# Reading an antibody interface with a DUF5666 protein, edit by edit

The starting design is an antibody Fv, a paired heavy-chain and light-chain variable domain, and it has no reliably predicted position on its target, a DUF5666 domain-containing protein from Hyphomonadaceae. Every structure and outcome here is a computed view of the interface, with nothing measured in a lab.

Target sequence: MLRSAILGAAFLGLAAPALATTFTFETAKPVDDSRVTVIGTVWTCEGTVCTGDMDRKKVTLRDCKKIAKKTGEITSFKNDKYELSAEDIETCKASARD

Starting design: VH: QVQLQESGPGLVKPSETLSLTCTVSGFSVSNKFLHWVRQAPGKGLEWLGVIGSFIPLGYNTPFTSRLTISVDTSKNQFSLKLSSVTAADTAVYYCARSKGNALAHWGQGTLVTVSS VL: EIVLTQSPDFQSVTPKEKVTITCRASQSIDKYLHWYQQKPDQSPKLLIKHASESLSGIPSRFSGSGSGTDFTLTINSLEAEDAATYYCQQFFRFPLTFGQGTKLEIK

Backbone model:
């Protein structure tokens, strides 16, 4: 049986660069934990702002709802190109209460 | 051994752009919350803005149209540009890093004078 | 925007005496209030975080208390080296804001 020494070999050959994009969400109240795990991403948090890298292009209401259930009320969710609409943010806030 | 050091011109003419760089050692600028704060002579501290992971996360309200904060990971630096300066922008400018929801590490500050 | 109002603006104090500086927030900021010390021609130094958390390397004569809107920095036995300007600062919500400062001088 081979040992775990082969773990790094998966990066040889035709691996394309990952398309990770930095996302930011804001909360109504400060997040005390410097790291929060939600939607398969570890978020680094300071005050009311958390940043994390995800392999996707757009913000979604679905993801906002999952974040809000973990961290409480969300006031903003965006990346460098896309921002969750004011209507979707209001819908997302309602999920935090449940 | 964490150090931040501001650099840039000490004199800027009115209506021009103030440009400063913060050089960082003892940590990588990647995925950090990096701030600019200023202090006019004889006055209090004024927070300008913060950047995290290449995204400006907030600018203080009076500066939203004039301020740009950016990061250069290859040089381990972050920068401030403040456009359309006036004498009211004369101040000591500090770069800082927040950790644990507090501004724990500060540069030494650099005086920028806006004068004809 | 959250406004922080410090009191007093200026105080001349005798060494070894107890000094109290207050900071009032315009709205609740829970525990998210920090104190900084700034000596002449120096950058600010974090003194107390989260209203009352002590920090390594800060003399034990410095303590903080409060939550919500009313906060206090206490220096239990003032020393000559404590002559400085003290700032409260909230990290509850962007934009971050500072109090106007309290300058302490030694008699």
């Amino acid at each position: 049986m081979l040992r775990s020494a082969i773990l790094g070999a998966a990066f040889l050959g035709l691996a394309a660069p990952a398309l990770a994009t930095t996302f930011t969400f804001e909360t109504a109240k400060p997040v005390d934990d410097s790291r929060v795990t939600v939607i398969g991403t570890v978020w680094t948090c300071e005050g009311t702002v958390c940043t994390g890298d995800m392999d996707r292009k757009k913000v979604t209401l679905r993801d906002c709802k999952k974040i809000a259930k973990k961290t409480g009320e969300i006031t903003s969710f965006k990346n460098d190109k896309y921002e969750l609409s004011a209507e979707d943010i209001e819908t997302c806030k309602a999920s935090a209460r449940d | 051994q964490v150090q931040l050091q501001e650099s840039g011109p000490g004199l800027v003419k009115p209506s021009e752009t103030l440009s400063l760089t913060c050089t960082v050692s003892g940590f990588s600028v990647s995925n950090k919350f990096l701030h600019w704060v200023r202090q006019a002579p004889g006055k209090g501290l004024e927070w300008l803005g913060v950047i995290g992971s290449f995204i400006p996360l907030g600018y203080n309200t009076p500066f939203t149209s004039r301020l740009t904060i950016s990061v250069d990971t290859s040089k381990n630096q972050f920068s401030l540009k403040l456009s359309s300066v006036t004498a009211a922008d004369t101040a000591v400018y500090y770069c800082a890093r927040s950790k644990g929801n507090a501004l724990a590490h500060w540069g030494q500050g650099t005086l920028v004078t806006v004068s004809s | 925007e959250i406004v922080l109002t410090q009191s007093p603006d200026f105080q001349s104090v005798t060494p070894k005496e107890k000094v109290t500086i207050t900071c009032r927030a315009s709205q609740s900021i829970d525990k998210y209030l920090h104190w900084y010390q700034q000596k002449p021609d120096q950058s600010p130094k974090l003194l107390i975080k989260h209203a009352s958390e002590s920090l390594s390397g800060i003399p034990s004569r410095f303590s903080g208390s409060g939550s919500g809107t009313d906060f206090t920095l206490t220096i239990n036995s003032l020393e000559a080296e404590d002559a400085a300007t003290y700032y409260c600062q909230q990290f509850f919500r962007f934009p971050l804001t500072f109090g106007q400062g309290t300058k302490l001088e030694i008699k």

Residues are numbered sequentially along each chain, without an antibody numbering scheme. Each design makes one edit to the reference, meaning the best design so far, and is compared with it.

## Light-chain phenylalanine 91 to tyrosine

Changing phenylalanine 91 to tyrosine, in the binding loop CDR-L3, is predicted to be harmful. The edit adds only a hydroxyl to the ring. Neither version settles convincingly on the target, so there are no contacts to explain the loss.

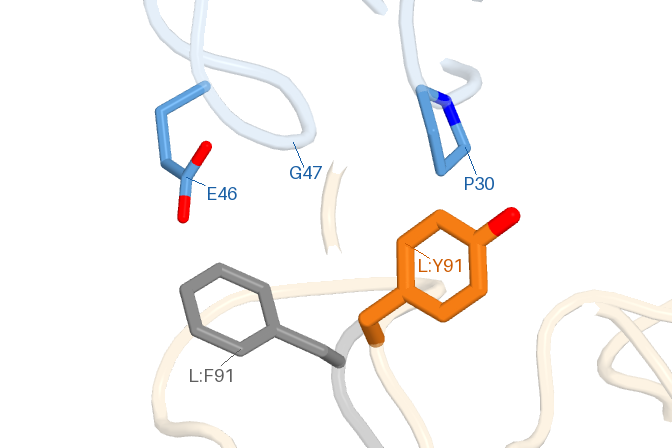
Light-chain phenylalanine 91 to tyrosine, with the old side chain gray, the new one orange, and target Pro30, Glu46 and Gly47 blue. These views use one predicted model apiece and draw its polar contacts as dashes; the description keeps to bonds found in a majority of the models.

## Light-chain phenylalanine 92 to glycine

Next door, phenylalanine 92 to glycine is also predicted to be harmful. Glycine removes an aromatic surface and loosens the backbone. Either could matter, but placement remains too uncertain to say, and the starting design stays the reference.

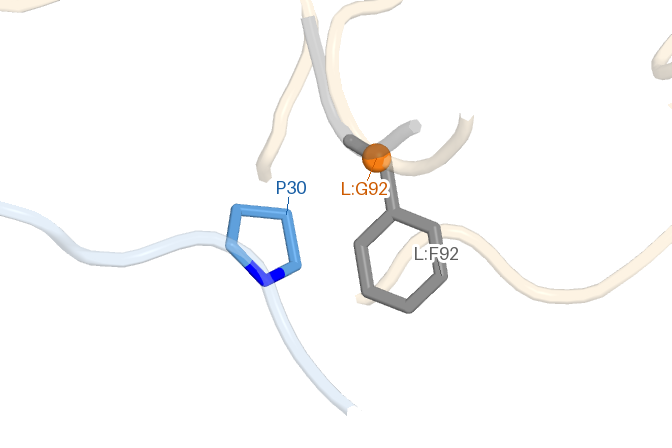
Light-chain phenylalanine 92 to glycine near target Pro30, with the old binder laid onto the new pose.

## Light-chain aspartate 30 to glutamate

In CDR-L1, aspartate 30 to glutamate is predicted to be helpful, and this design becomes the reference. The antibody now takes a well-defined position, with light-chain Glu30 lying against target Lys29 and forming a salt bridge to it. Glutamate keeps the negative charge and adds a methylene, so the likely advantage is reach.

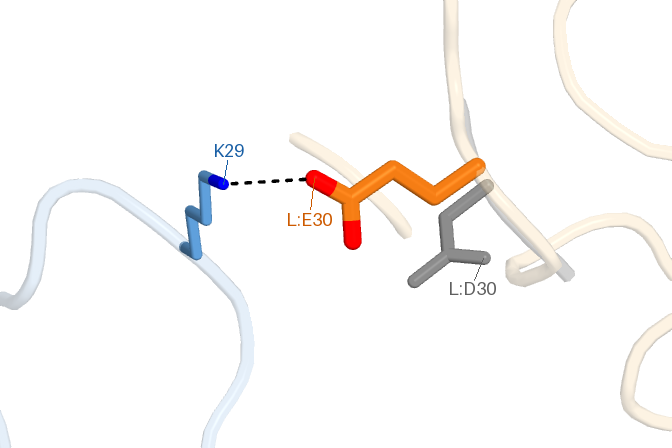
Light-chain aspartate 30 to glutamate beside target Lys29.

## Heavy-chain asparagine 101 to serine

The prediction for asparagine 101 to serine, in CDR-H3, is strongly harmful. In the reference, Asn101 hydrogen-bonds to the backbone of target Val31 and Gly47, while its own backbone bonds to target Glu46. With serine, the antibody loses its clear placement. Serine is polar too, but is probably too short to bridge those backbone groups.

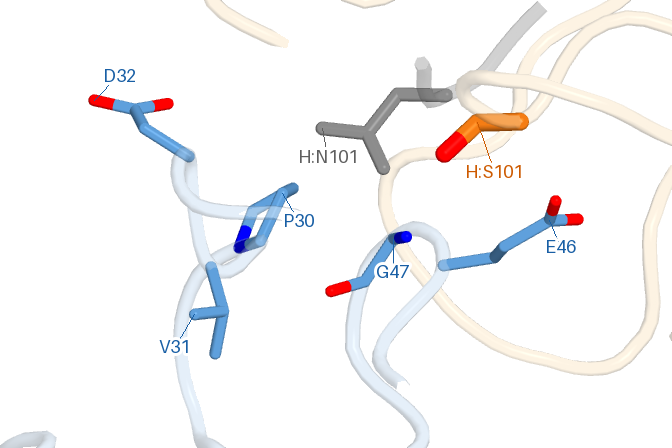
Heavy-chain asparagine 101 to serine among target Val31, Glu46 and Gly47.

## Light-chain phenylalanine 92 to proline

Phenylalanine 92 to proline is predicted to be very harmful. The reference rests this CDR-L3 ring against target Lys29 and Pro30, whereas the proline design has no dependable pose. Losing the ring's broad surface may be the cause, though proline could also distort the loop.

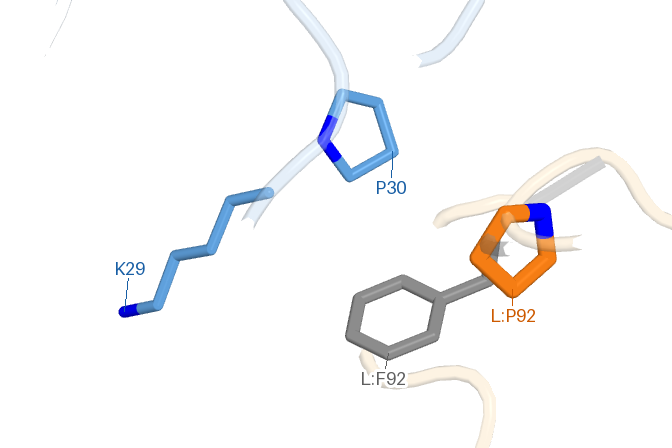
Light-chain phenylalanine 92 to proline next to target Lys29 and Pro30.

## Heavy-chain glycine 100 to leucine

Glycine 100 to leucine comes out as harmful in the prediction. This CDR-H3 glycine makes a backbone hydrogen bond to target Glu46, and with leucine the pose becomes uncertain. Leucine has the same backbone groups, so the trouble plausibly lies in its bulk or in the narrower range of loop shapes it allows.

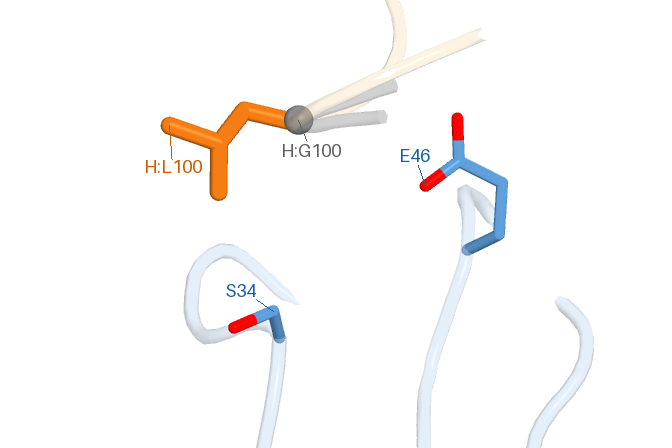
Heavy-chain glycine 100 to leucine with target Ser34 and Glu46.

## Heavy-chain lysine 99 to aspartate

Reversing a CDR-H3 charge, lysine 99 to aspartate, is predicted to be helpful and is carried forward. Lys99 bonds to target Glu46 through its backbone, while Asp99 makes no consistent target contact in this design.

The antibody shifts around target Glu46, which gains a hydrogen bond from heavy-chain His35 and contact with light-chain Phe94. It loses its packing with heavy-chain Ser98 and its bond to the backbone of heavy-chain Asn101. The benefit seems indirect, and these contacts do not single out a cause.

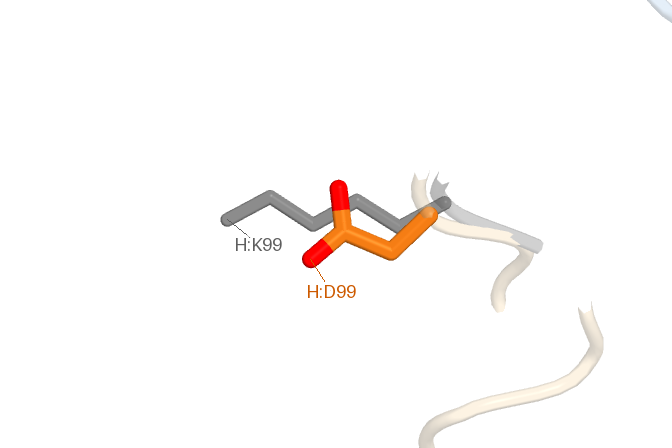
Heavy-chain lysine 99 to aspartate, with the old binder laid onto the new pose and no target residue close enough to draw.

## Heavy-chain isoleucine 55 to tyrosine

A harmful effect is predicted for isoleucine 55 to tyrosine, in CDR-H2. Ile55 sits against target Thr22. Tyrosine keeps that contact, reaches target Thr51 and hydrogen-bonds to target Asp53. The contacts therefore do not explain the result, a reminder that touching more of the target need not improve a design.

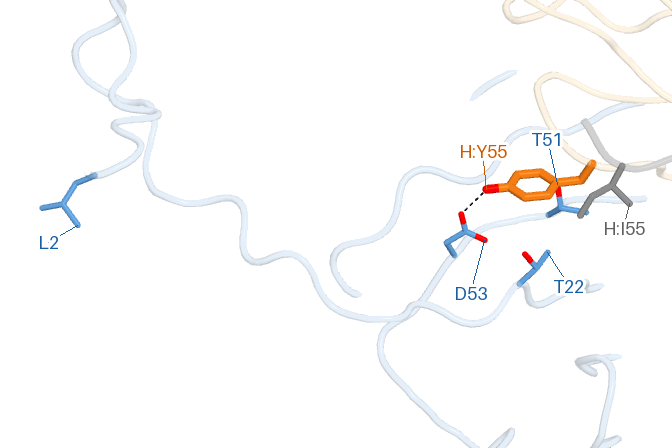
Heavy-chain isoleucine 55 to tyrosine with target Thr22, Thr51 and Asp53.

## Light-chain phenylalanine 91 to arginine

Phenylalanine 91 to arginine is predicted to be severely harmful. The reference ring lies against target Glu46 and Gly47, and with arginine no clear pose emerges. A positive charge near glutamate can look attractive, but a flexible, charged side chain appears to be a poor substitute for this flat packing surface.

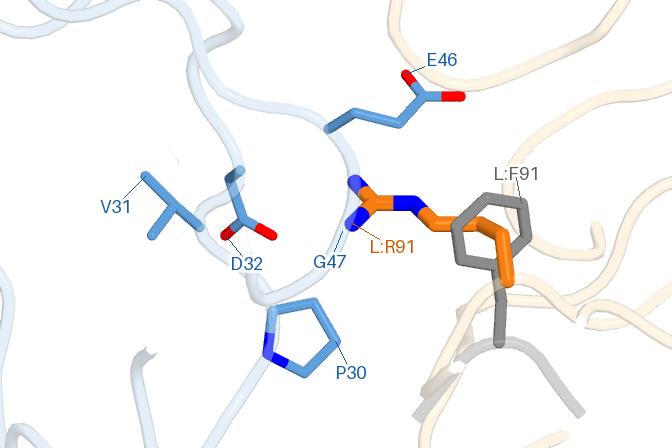
Light-chain phenylalanine 91 to arginine near target Asp32, Glu46 and Gly47.

## Heavy-chain phenylalanine 54 to proline

In CDR-H2, phenylalanine 54 to proline is predicted to be very harmful. Phe54 has no lasting contact with the target, whereas proline touches target Thr22 and the antibody moves. Heavy-chain Phe33 picks up target Val49 and Thr51, and heavy-chain Leu57 meets target Thr24. Meanwhile, target Glu46 loses heavy-chain His35 and light-chain Phe94. Proline may reshape the loop, or the ring may have been supporting the antibody's own structure.

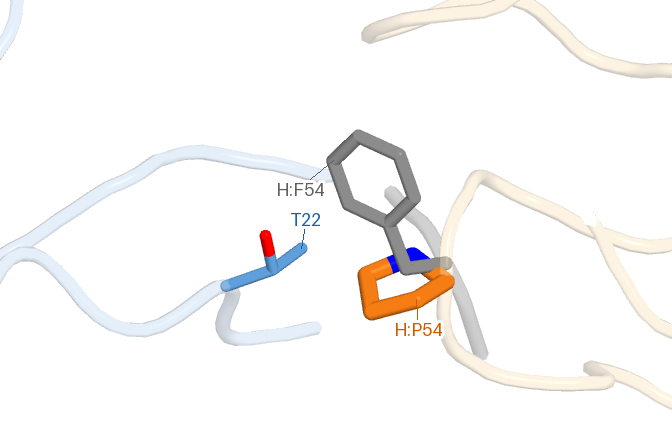
Heavy-chain phenylalanine 54 to proline near target Thr22, with the old binder laid onto the new pose.

## Heavy-chain glycine 58 to histidine

Glycine 58 to histidine, also in CDR-H2, is predicted to be strongly helpful and gives the new reference. Glycine makes no regular contact here, but histidine both leans on target Glu26 and hydrogen-bonds to it. A ring that can donate a hydrogen bond is a natural partner for a carboxylate, which probably contributes to the gain.

The pose also adjusts, bringing heavy-chain Phe33 against target Val49, and heavy-chain Ser53 and Leu57 against target Thr51. Heavy-chain His35 and light-chain Phe94 again let go of target Glu46, so that loss alone is unlikely to explain the previous design's result.

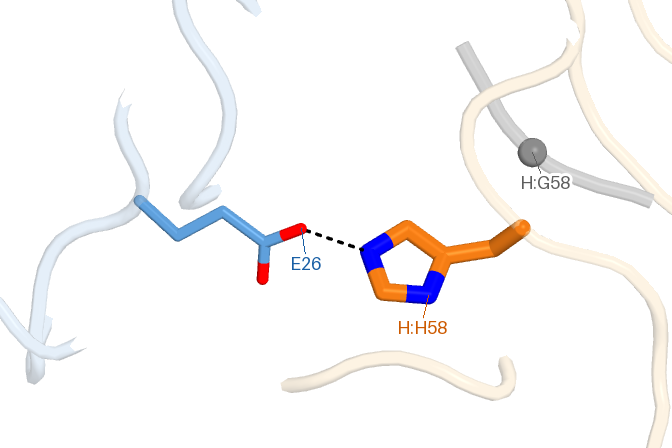
Heavy-chain glycine 58 to histidine beside target Glu26.

## Heavy-chain aspartate 99 to glutamate

Aspartate 99 to glutamate is predicted to be harmless, an essentially neutral edit, and the reference keeps aspartate. In the current pose, Asp99 makes a backbone hydrogen bond to target Glu46, and glutamate does the same. A backbone contact would be expected to tolerate a slightly longer side chain. Light-chain Phe92 loses touch with target Lys29 at no evident cost.

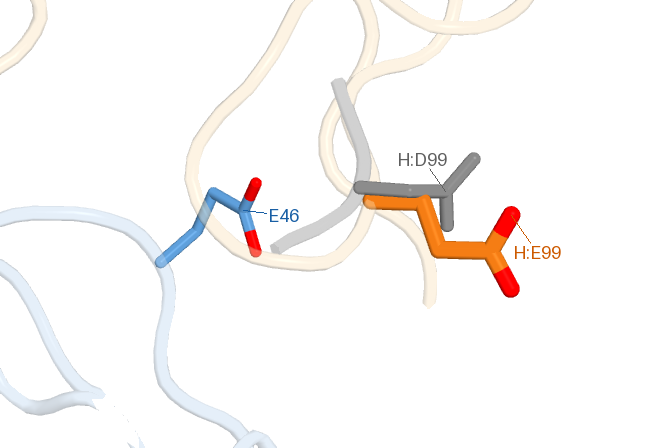
Heavy-chain aspartate 99 to glutamate with target Glu46.

## Light-chain phenylalanine 91 to leucine

For phenylalanine 91 to leucine, the predicted effect is strongly harmful. The ring that covers target Glu46 and Gly47 is gone, and the antibody can no longer be placed reliably. Being hydrophobic is apparently not enough. Together with arginine, and with tyrosine in the starting background, this suggests a preference for an unsubstituted aromatic ring.

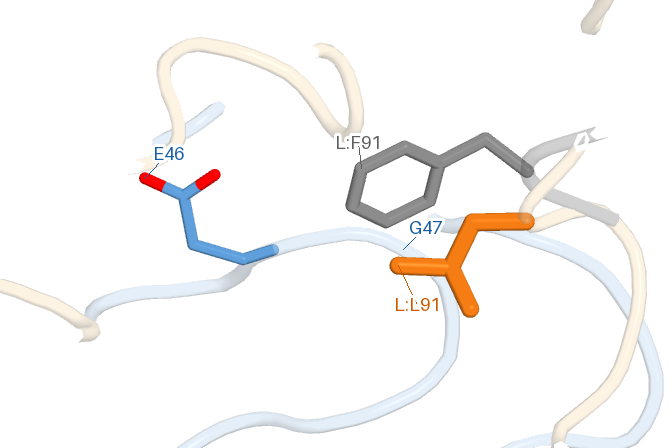
Light-chain phenylalanine 91 to leucine next to target Glu46 and Gly47.

## Heavy-chain serine 53 to methionine

Serine 53 to methionine, in CDR-H2, is predicted to be harmful. Serine both touches target Thr51 and hydrogen-bonds to it, while methionine keeps only the packing. A small hydroxyl seems to suit the threonine better than a long nonpolar chain does.

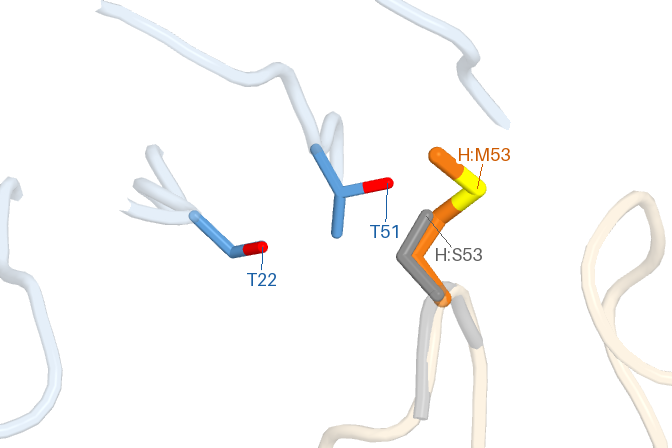
Heavy-chain serine 53 to methionine with target Thr22 and Thr51.

## Heavy-chain asparagine 101 to tyrosine

Asparagine 101 to tyrosine is predicted to be severely harmful. Asn101 links CDR-H3 to target Val31, Glu46 and Gly47, and the tyrosine design finds no settled position. Since both a smaller and a larger side chain fare much worse, the amide's size and hydrogen-bonding geometry probably matter.

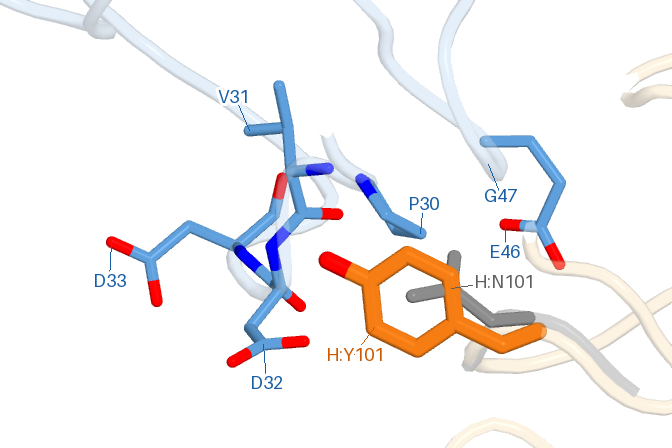
Heavy-chain asparagine 101 to tyrosine, laid onto the earlier design's pose, with target Val31, Glu46 and Gly47.

## The best design of the series

The top design carries three edits: light-chain aspartate 30 to glutamate, heavy-chain lysine 99 to aspartate and heavy-chain glycine 58 to histidine. It ranks far above the start, and its interface is predicted with confidence.

Final design: VH: QVQLQESGPGLVKPSETLSLTCTVSGFSVSNKFLHWVRQAPGKGLEWLGVIGSFIPLHYNTPFTSRLTISVDTSKNQFSLKLSSVTAADTAVYYCARSDGNALAHWGQGTLVTVSS VL: EIVLTQSPDFQSVTPKEKVTITCRASQSIEKYLHWYQQKPDQSPKLLIKHASESLSGIPSRFSGSGSGTDFTLTINSLEAEDAATYYCQQFFRFPLTFGQGTKLEIK

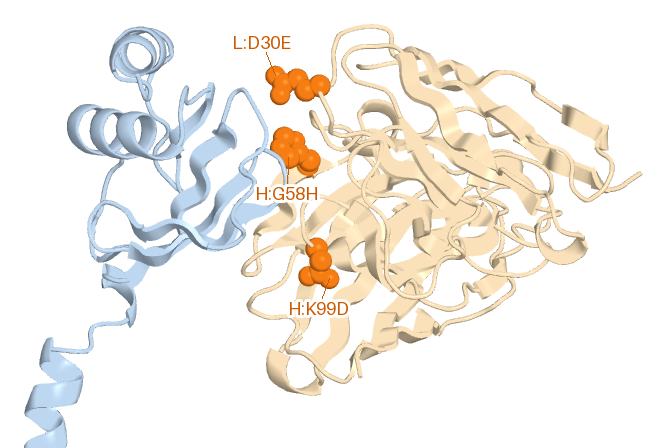
The final complex, with the target pale blue, the binder pale orange and the side chains that differ from the start as orange spheres.

## What this target wants from a binder

The predictions favor an interface centered on target Glu46 and Gly47. Heavy-chain Ser98 and the backbone of heavy-chain residues 99 to 101 hydrogen-bond to Glu46, while heavy-chain Phe33 and light-chain Phe91 pack against it. In CDR-H3, the preferred pattern is an acidic residue at 99, glycine at 100 and asparagine at 101.

Along the target loop from Lys29 to Asp32, they favor complementary charges backed by rings. Light-chain Glu30 pairs with target Lys29, and light-chain Lys31 with target Asp32, while light-chain Tyr32 and Phe92 cover target Pro30.

On the target's strands, they favor heavy-chain His58 facing Glu26, a small hydroxyl at heavy-chain 53 facing Thr51, and isoleucine over tyrosine at heavy-chain 55 facing Thr22. Heavy-chain Leu57 and light-chain Phe94 add nonpolar packing on target Val49, although for these and other unedited positions the evidence comes from modelled contacts alone.

The predictions disfavor replacing the light-chain rings at 91 and 92, resizing heavy-chain Asn101, adding bulk at heavy-chain 53 or 100, and placing proline at heavy-chain 54, even though the phenylalanine there makes no steady contact with the target.